A binder for the T9SS type A sorting domain-containing protein from Ignavibacteriota must satisfy two demands at once. The site is largely a strand surface on which Y43, Y78 and L82 offer nonpolar area, while R80, R90 and K91 bring positive charge, and N84 and N85 form a polar loop at one edge. Greasy side chains alone would leave the cations unanswered; acids alone would waste the nonpolar surface. The binder is an antibody Fv, numbered sequentially along each chain, VH and VL. Every structure, contact and affinity label below is computed from a modelled interface; none is measured, and real binding remains unknown.

Target sequence: MKSQTNFSLEQNYPNPFNPVTKISFHIPNVGDALYASATLGIYNILGELVTTLINQNLSAGKYEIEFDASNLTSGIYYYRLLTNNFTQTRKMLLVK

Starting design: VH: EVQLVESGGGLVQPGGSLRLSCAASGYTFSDYEINWVRQAPGKGLEWMGWILTDDGIPIYADSVKGRFTFSLDTSKSTAYLQMNSLRAEDTAVYYCARNEPPSSFDYWGQGTLVTVSS VL: DIQMTQSPSSLSASVGDRVTITCKASQNIYIFLAWYQQKPGKAPKALIYSASTLQSGVPYRFSGSGSGTDFTLTISSLQPEDFATYYCQQLYGMKYTFGQGTKVEIK

Predicted starting complex, target first:
Amino acid sequence: MKSQTNFSLEQNYPNPFNPVTKISFHIPNVGDALYASATLGIYNILGELVTTLINQNLSAGKYEIEFDASNLTSGIYYYRLLTNNFTQTRKMLLVK
Amino acid sequence: EVQLVESGGGLVQPGGSLRLSCAASGYTFSDYEINWVRQAPGKGLEWMGWILTDDGIPIYADSVKGRFTFSLDTSKSTAYLQMNSLRAEDTAVYYCARNEPPSSFDYWGQGTLVTVSS
Amino acid sequence: DIQMTQSPSSLSASVGDRVTITCKASQNIYIFLAWYQQKPGKAPKALIYSASTLQSGVPYRFSGSGSGTDFTLTISSLQPEDFATYYCQQLYGMKYTFGQGTKVEIK
């Protein structure tokens, strides 16, 4: 489904989680200094944005972001990494 | 060659049900999302939702949530749109289209007309 | 939900004219915008994705620009086959919405 020329979005760990998990992803070196835009958003099962964890230009590298869902209800959530030439969506399970 | 072919449209009475099919060929079905888009006569395009073709849950636009259901038969590379409790305002040409964001909807079917009339 | 508003709703133009269509998003969608052309009785055809990247096979007279909330489709020299309705679409997030369309008519 998704093209993966050195980009990656990893499954969150731990999963299931309560209430904190880590989300890791990789931005490849494509020869230029910065990527134009990267967003990492958390969505509910209806596709509605819950919160944005990343919204900035990122340089090449590996990233690990902590997500704290203390104010959310138990259930399935999606997280999506969206850049100008790579998208991947994964689901995670919050069990409080 | 990439093809999407909708079928199953027709005339149906208010309150009725209809199932549309979107048969895909010429590409790896699991690599792309399938979107449903409708267009009422003389009106613009209305995005209805999408379904992940590998293992995801469907996402619906608010206007169709609850009455319409997306499903797949991956062995046939086919997406389905089940429409229930149809109303006159559901009269439209129904399209399926494939997508992998941030790309556009690069291939569309020809559309199938659904007419809801008593 | 993100609303997309196109301007103008319709316009009349002559072959050879430069045509500009704008699309405004109700919130920041960064570059995640596509443009489509639709002729009567046909499915839409993709023209541009990621705000400014031309779809394969689309003539260079079509160009897109913008980011954030304000986007523009330009046809540098209108041709007879360009009389159609044009739609913008945002693809930010997980719900994708279309603008209401701009009809380009022969003058």

In the starting pose, E33 of VH pairs with target R80, I57 and I59 of VH cover target Y78 and G47, and M94 of VL lies across target Y43, G47, Y78 and R80. Each step below is compared with the parent sequence, the best design so far.

## Step 1: D54P in VH, Y92S and M94D in VL

Predicted affinity after D54P, Y92S and M94D stands far below that of the parent sequence, which is kept. D54, in CDR-H2, has no steady partner beforehand. In CDR-L3, Y92 covers target T39 and L82, and M94 rests on target Y43, G47, Y78 and R80. The triple variant yields no reliable pose. A likely reason is that serine and aspartate cannot replace the nonpolar area lost, though the three replacements are not separated.

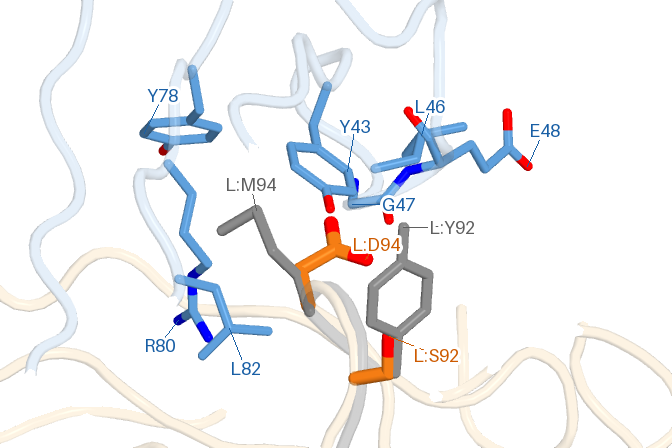
Y92S and M94D in VL, with the old side chains gray, the new ones orange and target residues including Y43, Y78, R80 and L82 blue. Dashes in these pictures mark polar contacts in a single prediction; a bond that most other predictions lack is treated as absent in the text.

## Step 2: D55L and E100N in VH, F32Y in VL

Putting D55L, E100N and F32Y into the binder leaves predicted affinity about level, and the parent sequence stays. The two VH residues, in CDR-H2 and CDR-H3, make only glancing contact before, and neither replacement gains a firm one. In CDR-L1, F32 lies against target L82 and T83; Y32 keeps that contact and its side chain adds a hydrogen bond to the backbone of L82. The ring is retained, which may be why the change is tolerated.

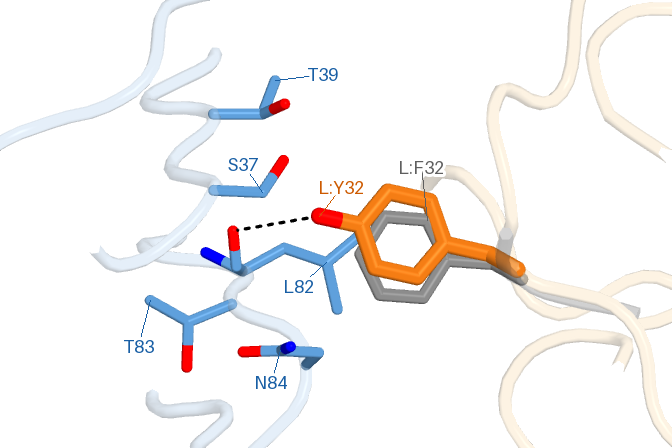
F32Y in VL beside target L82 and T83.

## Step 3: T53D in VH

For the T53D variant, predicted binding affinity improves, and T53D is carried forward. T53, in CDR-H2, has no steady contact with the target. D53 forms a salt bridge with target K91, and the backbone of nearby I57 gains a hydrogen bond to target Y78. As the only replacement made, T53D accounts for the gain, presumably because an acid answers a lysine that threonine leaves unpaired.

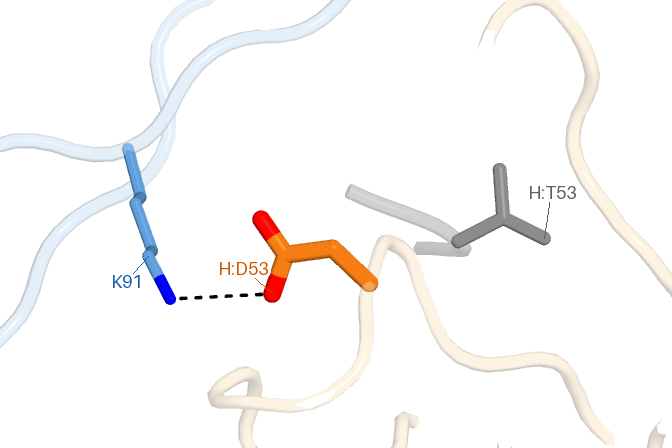
T53D in VH facing target K91.

## Step 4: P58S in VH, Y92I and M94L in VL

Predicted affinity after P58S, Y92I and M94L stands above that of the parent sequence, and all three are carried forward. L94 keeps every contact of M94, on target Y43, G47, Y78 and R80. I92 touches target L82 more lightly than Y92 did, and S58 only grazes target Y78. Elsewhere I57 of VH spreads onto target T89 and R90, while the D53 salt bridge with K91 drops out of this pose. The contacts do not show which replacement helps.

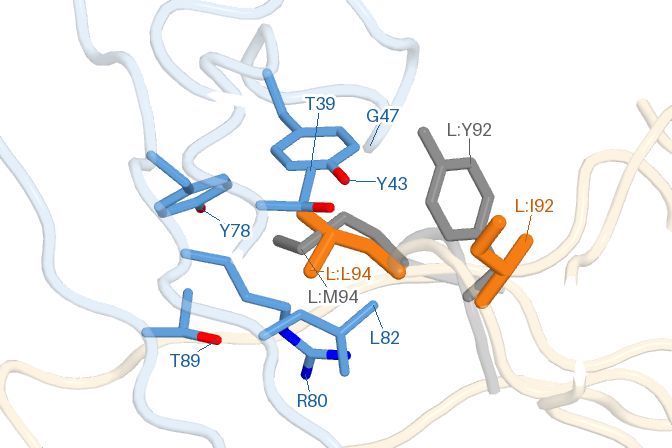
Y92I and M94L in VL near target Y43, Y78, R80 and L82.

## Step 5: F32R, K95G and Y96S in VL

With F32R, K95G and Y96S in the binder, predicted affinity falls far, and the parent sequence stays. F32 had lain against target L82, which R32 scarcely meets. In CDR-L3, the side chain of K95 had bonded to the backbone of target L46; G95 offers a backbone pairing with target G47 instead. Y96 had held target R80 by a hydrogen bond, and S96 reaches nothing steadily. The shorter serine probably cannot span that distance, but the loss belongs to the set.

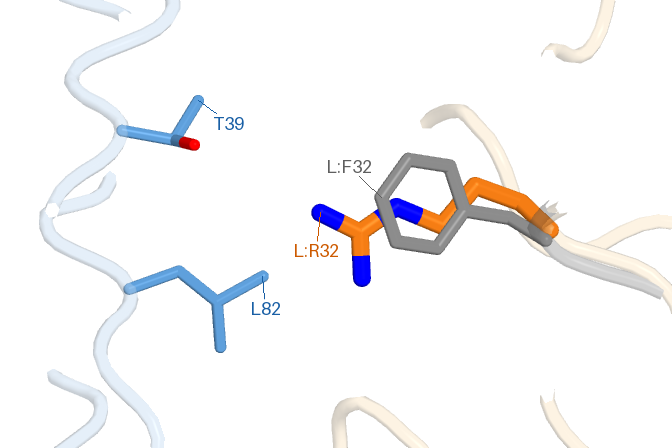
F32R in VL near target T39 and L82.

## Step 6: I57R and I59L in VH, L94I in VL

For the I57R, I59L and L94I variant, predicted binding affinity declines sharply, and the parent sequence stays. I57 had covered target Y78, T89, R90 and K91, I59 had covered G47 and Y78, and L94 had kept its broad nonpolar contact. No dependable pose survives. Arginine at 57 would bring positive charge towards R90 and K91, a plausible source of repulsion, but the other two replacements may contribute.

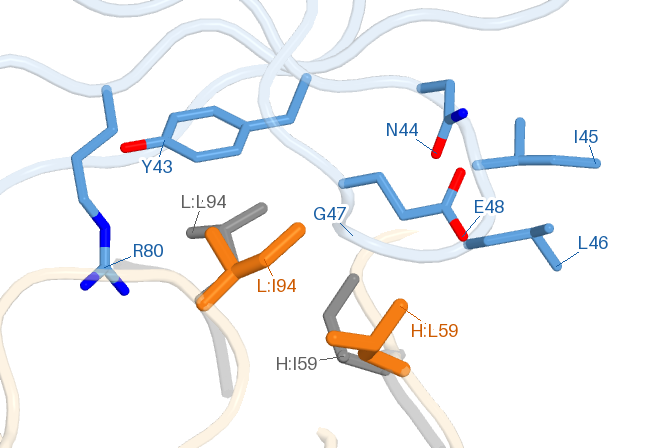
I59L in VH and L94I in VL near target Y43, L46, G47 and R80.

## Step 7: S58V in VH

Predicted affinity after S58V stands about level with that of the parent sequence, which is kept. S58, in CDR-H2, merely brushes target Y78, and V58 does the same. D55 of VH loses its packing against target K91 without visible cost. A side chain with so little contact probably has little to give or lose.

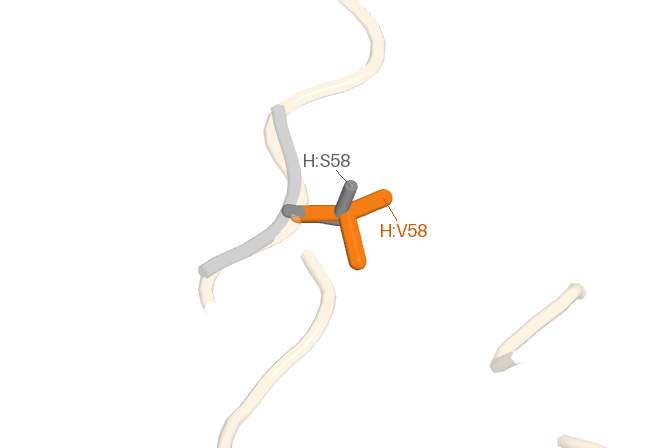
S58V in VH, with no target residue close enough to be drawn.

## Step 8: S58N and P102N in VH, F32R in VL

Putting S58N, P102N and F32R into the binder makes predicted affinity fall far, and the parent sequence stays. N58 loses the slight touch on target Y78. In CDR-H3, P102 had rested on target N84, and N102 only skims N84 and N85. R32 of VL bonds to target T39 and still lies along L82. Charge beside that leucine may be unfavorable, and D55 of VH also loses both its contacts with K91, so the blame cannot be divided.

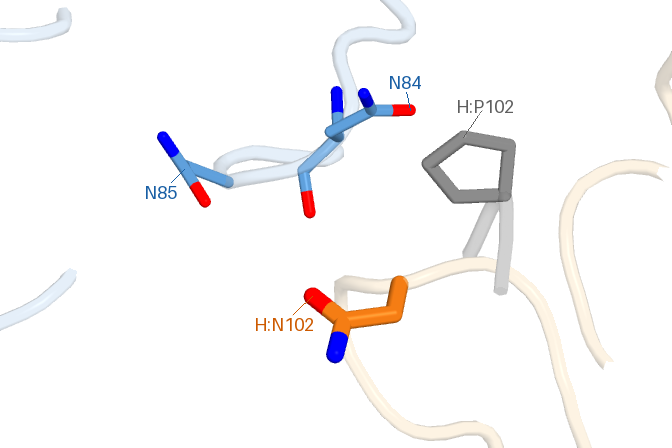
P102N in VH near target N84 and N85.

## Step 9: I57V and P102S in VH, Y30W in VL

For the I57V, P102S and Y30W variant, predicted binding affinity declines, and the parent sequence stays. V57 keeps target Y78 and K91 but gives up T89 and R90, as expected of a smaller side chain. S102 makes weaker contact with target N84 than P102 did. In CDR-L1, Y30 had formed a hydrogen bond to target N55; W30 only lies against it. Any of these losses could matter.

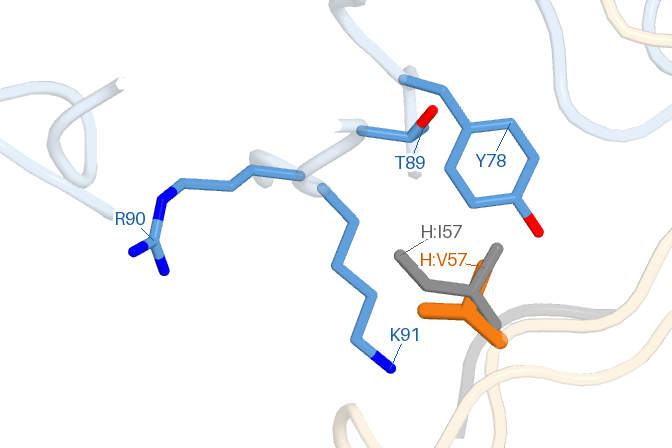
I57V in VH near target Y78, T89, R90 and K91.

## Step 10: I57F in VH

Predicted affinity after I57F stands below that of the parent sequence, which is kept. F57 still covers target Y78, T89 and R90 but leaves K91, and the packing of D55 of VH on K91 and K95 of VL on G47 disappears. This replacement is tested alone, so the decline is its own. The larger ring probably disturbs the surrounding fit.

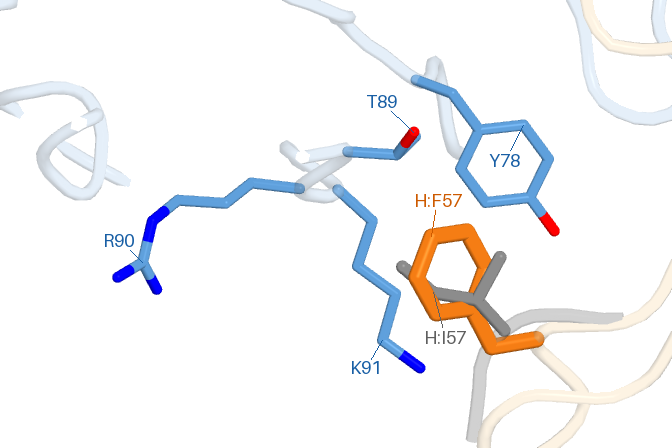
I57F in VH near target Y78, T89, R90 and K91.

## Step 11: Y96E in VL

With Y96E in the binder, predicted affinity falls, and the parent sequence stays. Y96 holds target R80 by a hydrogen bond; E96 forms a salt bridge with the same residue. Backbone hydrogen bonds from L91 to R80 and from I92 to Y43 also appear, against lost packing at D55 of VH and K95 of VL. The contacts at 96 do not explain the decline; the loss of aromatic surface is one possibility.

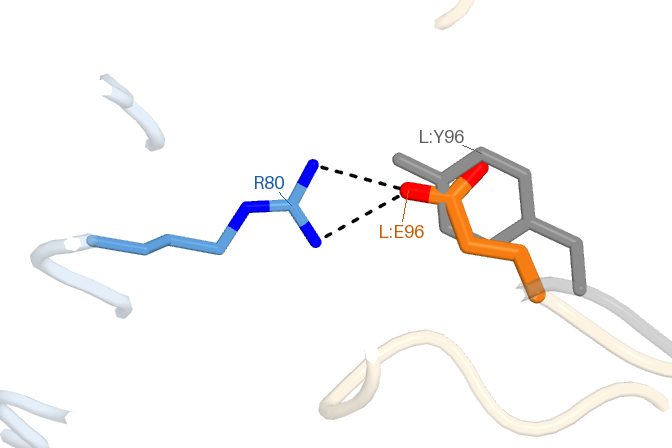
Y96E in VL facing target R80.

## Step 12: I57A, P101E and P102T in VH

For the I57A, P101E and P102T variant, predicted binding affinity improves, and all three are carried forward. A57 retains only target Y78. E101 lies against target F86 and pairs backbone to backbone with T87, while T102 leaves N84 for a light touch on T87. The whole pose shifts: D31 and Y32 of VH now meet target Q88, and E33 trades its R80 salt bridge for a hydrogen bond to T89. The new strand pairing may compensate for what is lost, but no single replacement earns the credit.

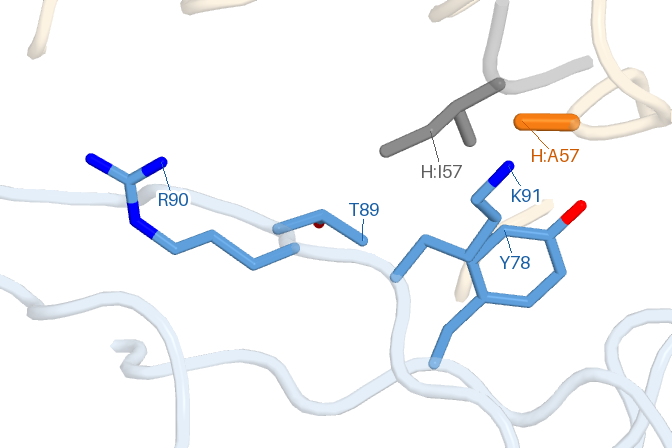
I57A in VH near target Y78, T89, R90 and K91.

## Step 13: F32Y, L91I and G93F in VL

Predicted affinity after F32Y, L91I and G93F stands below that of the parent sequence, which is kept. Y32 bonds to target T39 and stays on L82; I91 keeps its backbone hydrogen bond to R80 and also reaches L82. G93, however, loses its own backbone bond to R80, and F93 lies on target L49. E101 of VH loses both its contacts. The bulk added at 93 is a plausible cause, though not an isolated one.

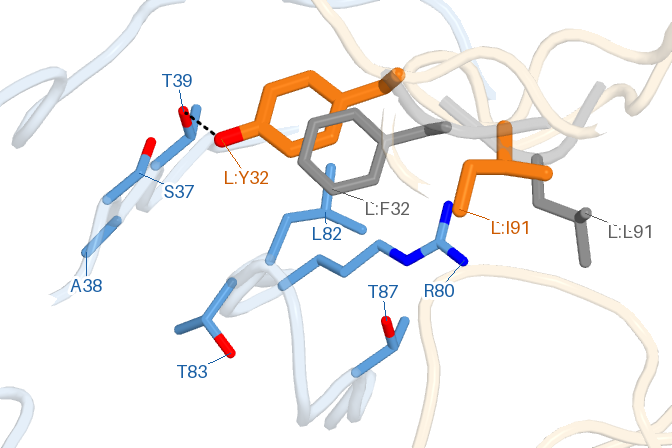
F32Y and L91I in VL near target T39, R80 and L82.

## Step 14: S103G in VH

Putting S103G into the binder leaves predicted affinity about level, and the parent sequence stays. S103, in CDR-H3, lightly touches target L82, T83 and T87; G103 keeps only the touch on T87. The serine side chain apparently contributes little here.

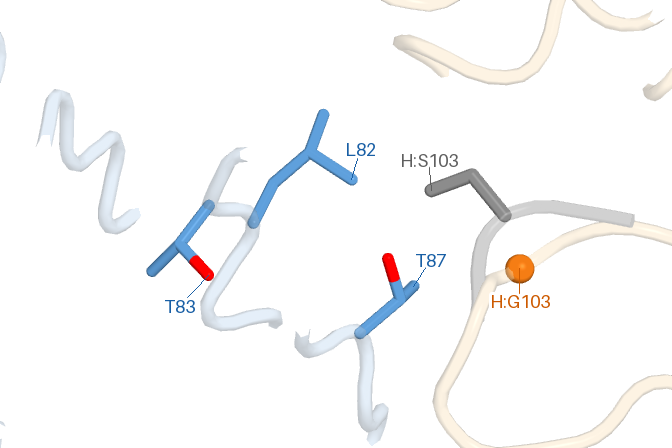
S103G in VH near target L82, T83 and T87.

## Step 15: D53E and I59L in VH, Y49F in VL

For the D53E, I59L and Y49F variant, predicted binding affinity declines sharply, and the parent sequence stays. D53 has regained its salt bridge with target K91, and E53 loses it, although neighboring D54 finds R90. L59 shifts from Y78 towards G47. F49, in the VL framework, lacks the hydroxyl of Y49 and loses the hydrogen bond to target N85. Several anchors fail together, so the share of each is unknown.

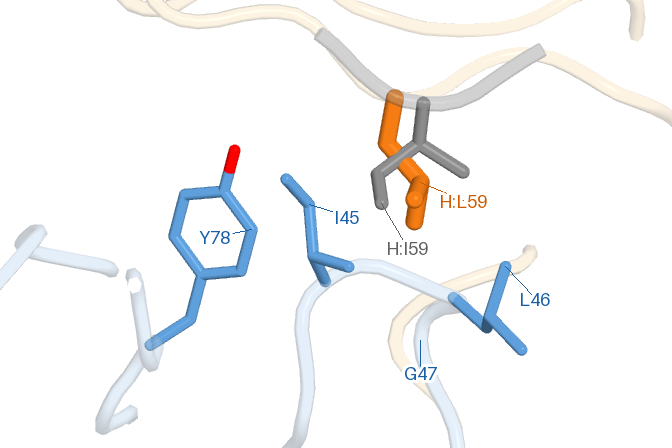
I59L in VH near target L46, G47 and Y78.

## Step 16: S103G in VH, L91F and I92Y in VL

Predicted affinity after S103G, L91F and I92Y stands above that of the parent sequence, and all three are carried forward. F91 keeps the backbone hydrogen bond to target R80 and adds packing on L82. Y92 gains a backbone bond to R80 and firmer contact with L82. More aromatic surface over that leucine is a reasonable explanation. S103G alone was neutral in step 14, which points towards the VL pair without dividing the credit between them.

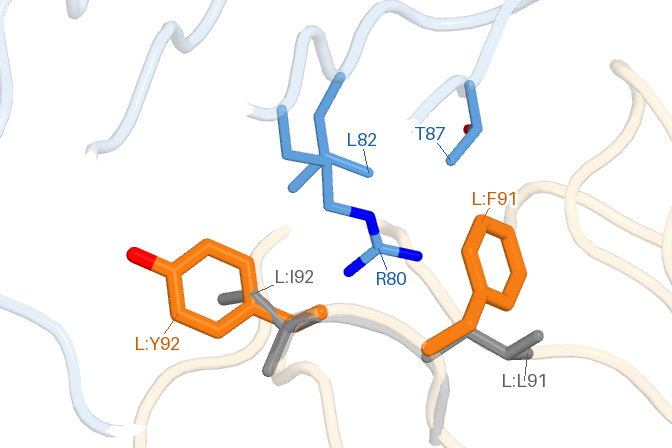
L91F and I92Y in VL near target R80 and L82.

## Step 17: Y92A in VL

With Y92A in the binder, predicted affinity holds about level, and the parent sequence stays. A92 keeps the backbone hydrogen bond to target R80 but loses the packing on L82. F91 still covers that leucine, which may be why the ring at 92 is dispensable.

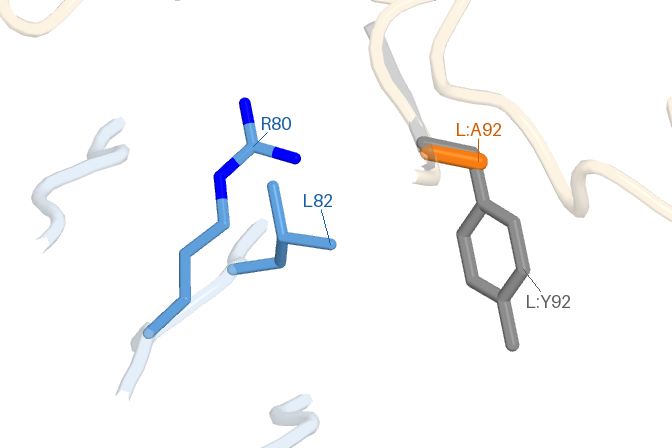
Y92A in VL near target R80 and L82.

## Step 18: D53E and I59F in VH, Y92F in VL

For the D53E, I59F and Y92F variant, predicted binding affinity declines, and the parent sequence stays. E53 again loses target K91 while D54 pairs with R90. F59 leaves Y78 for L46 and G47. F92 remains on L82, but its backbone bond moves from R80 to Y43. The lost K91 pairing is a likely contributor, not a proven one.

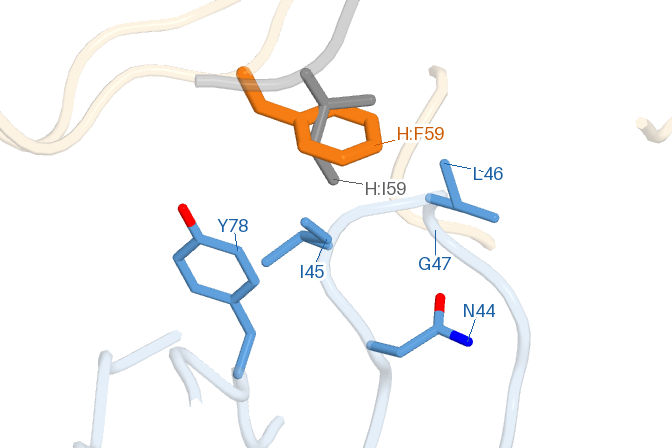
I59F in VH near target L46, G47 and Y78.

## The final design

The best design is the parent sequence left by step 16, with a predicted affinity far above that of the starting design. Position 92 of VL has returned to its original tyrosine.

Final design: VH: EVQLVESGGGLVQPGGSLRLSCAASGYTFSDYEINWVRQAPGKGLEWMGWILDDDGASIYADSVKGRFTFSLDTSKSTAYLQMNSLRAEDTAVYYCARNEETGSFDYWGQGTLVTVSS VL: DIQMTQSPSSLSASVGDRVTITCKASQNIYIFLAWYQQKPGKAPKALIYSASTLQSGVPYRFSGSGSGTDFTLTISSLQPEDFATYYCQQFYGLKYTFGQGTKVEIK

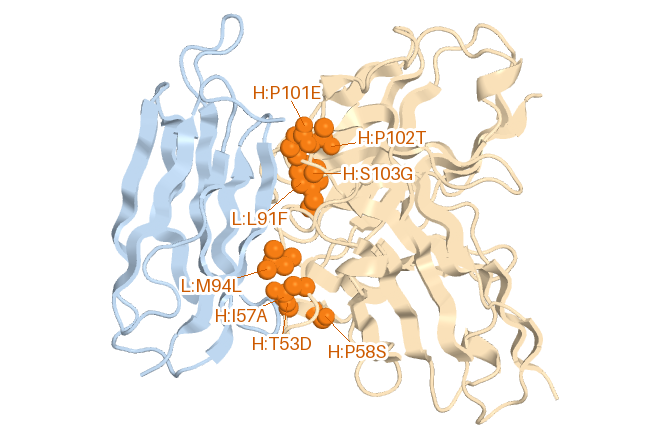
The whole final complex, with the target pale blue, the binder pale orange and the side chains that differ from the start shown as orange spheres.

## What this target wants from a binder

The predictions favor acids in VH opposite the target's cations. D53 is the clearest case: T53D helps alone, and both sets containing D53E lose the K91 contact and fare worse. In the final pose D55 also pairs with K91, and D31 with R90.

Beside these acids, Y78 calls for compact nonpolar side chains. At 57 of VH, phenylalanine is unfavorable on its own and arginine appears in a failed set; alanine is favored only as part of a successful one. I59 is best kept, since leucine and phenylalanine occur only in losing sets. Position 58 tolerates serine or valine.

In VL, the predictions favor leucine at 94 and an aromatic residue at 32, where arginine accompanies two large declines. F91 is favored over L82, while 92 accepts tyrosine or alanine. Y96 should stay, because even a charge-paired glutamate is worse, and G93 is best left small to preserve its backbone bond to R80. In CDR-H3, E101 and T102 are supported only together with A57, and 103 accepts serine or glycine.

What to avoid, then, is positive charge near R90 and K91 or against L82, excess bulk at 57, and the assumption that a new salt bridge always repays the contact it replaces.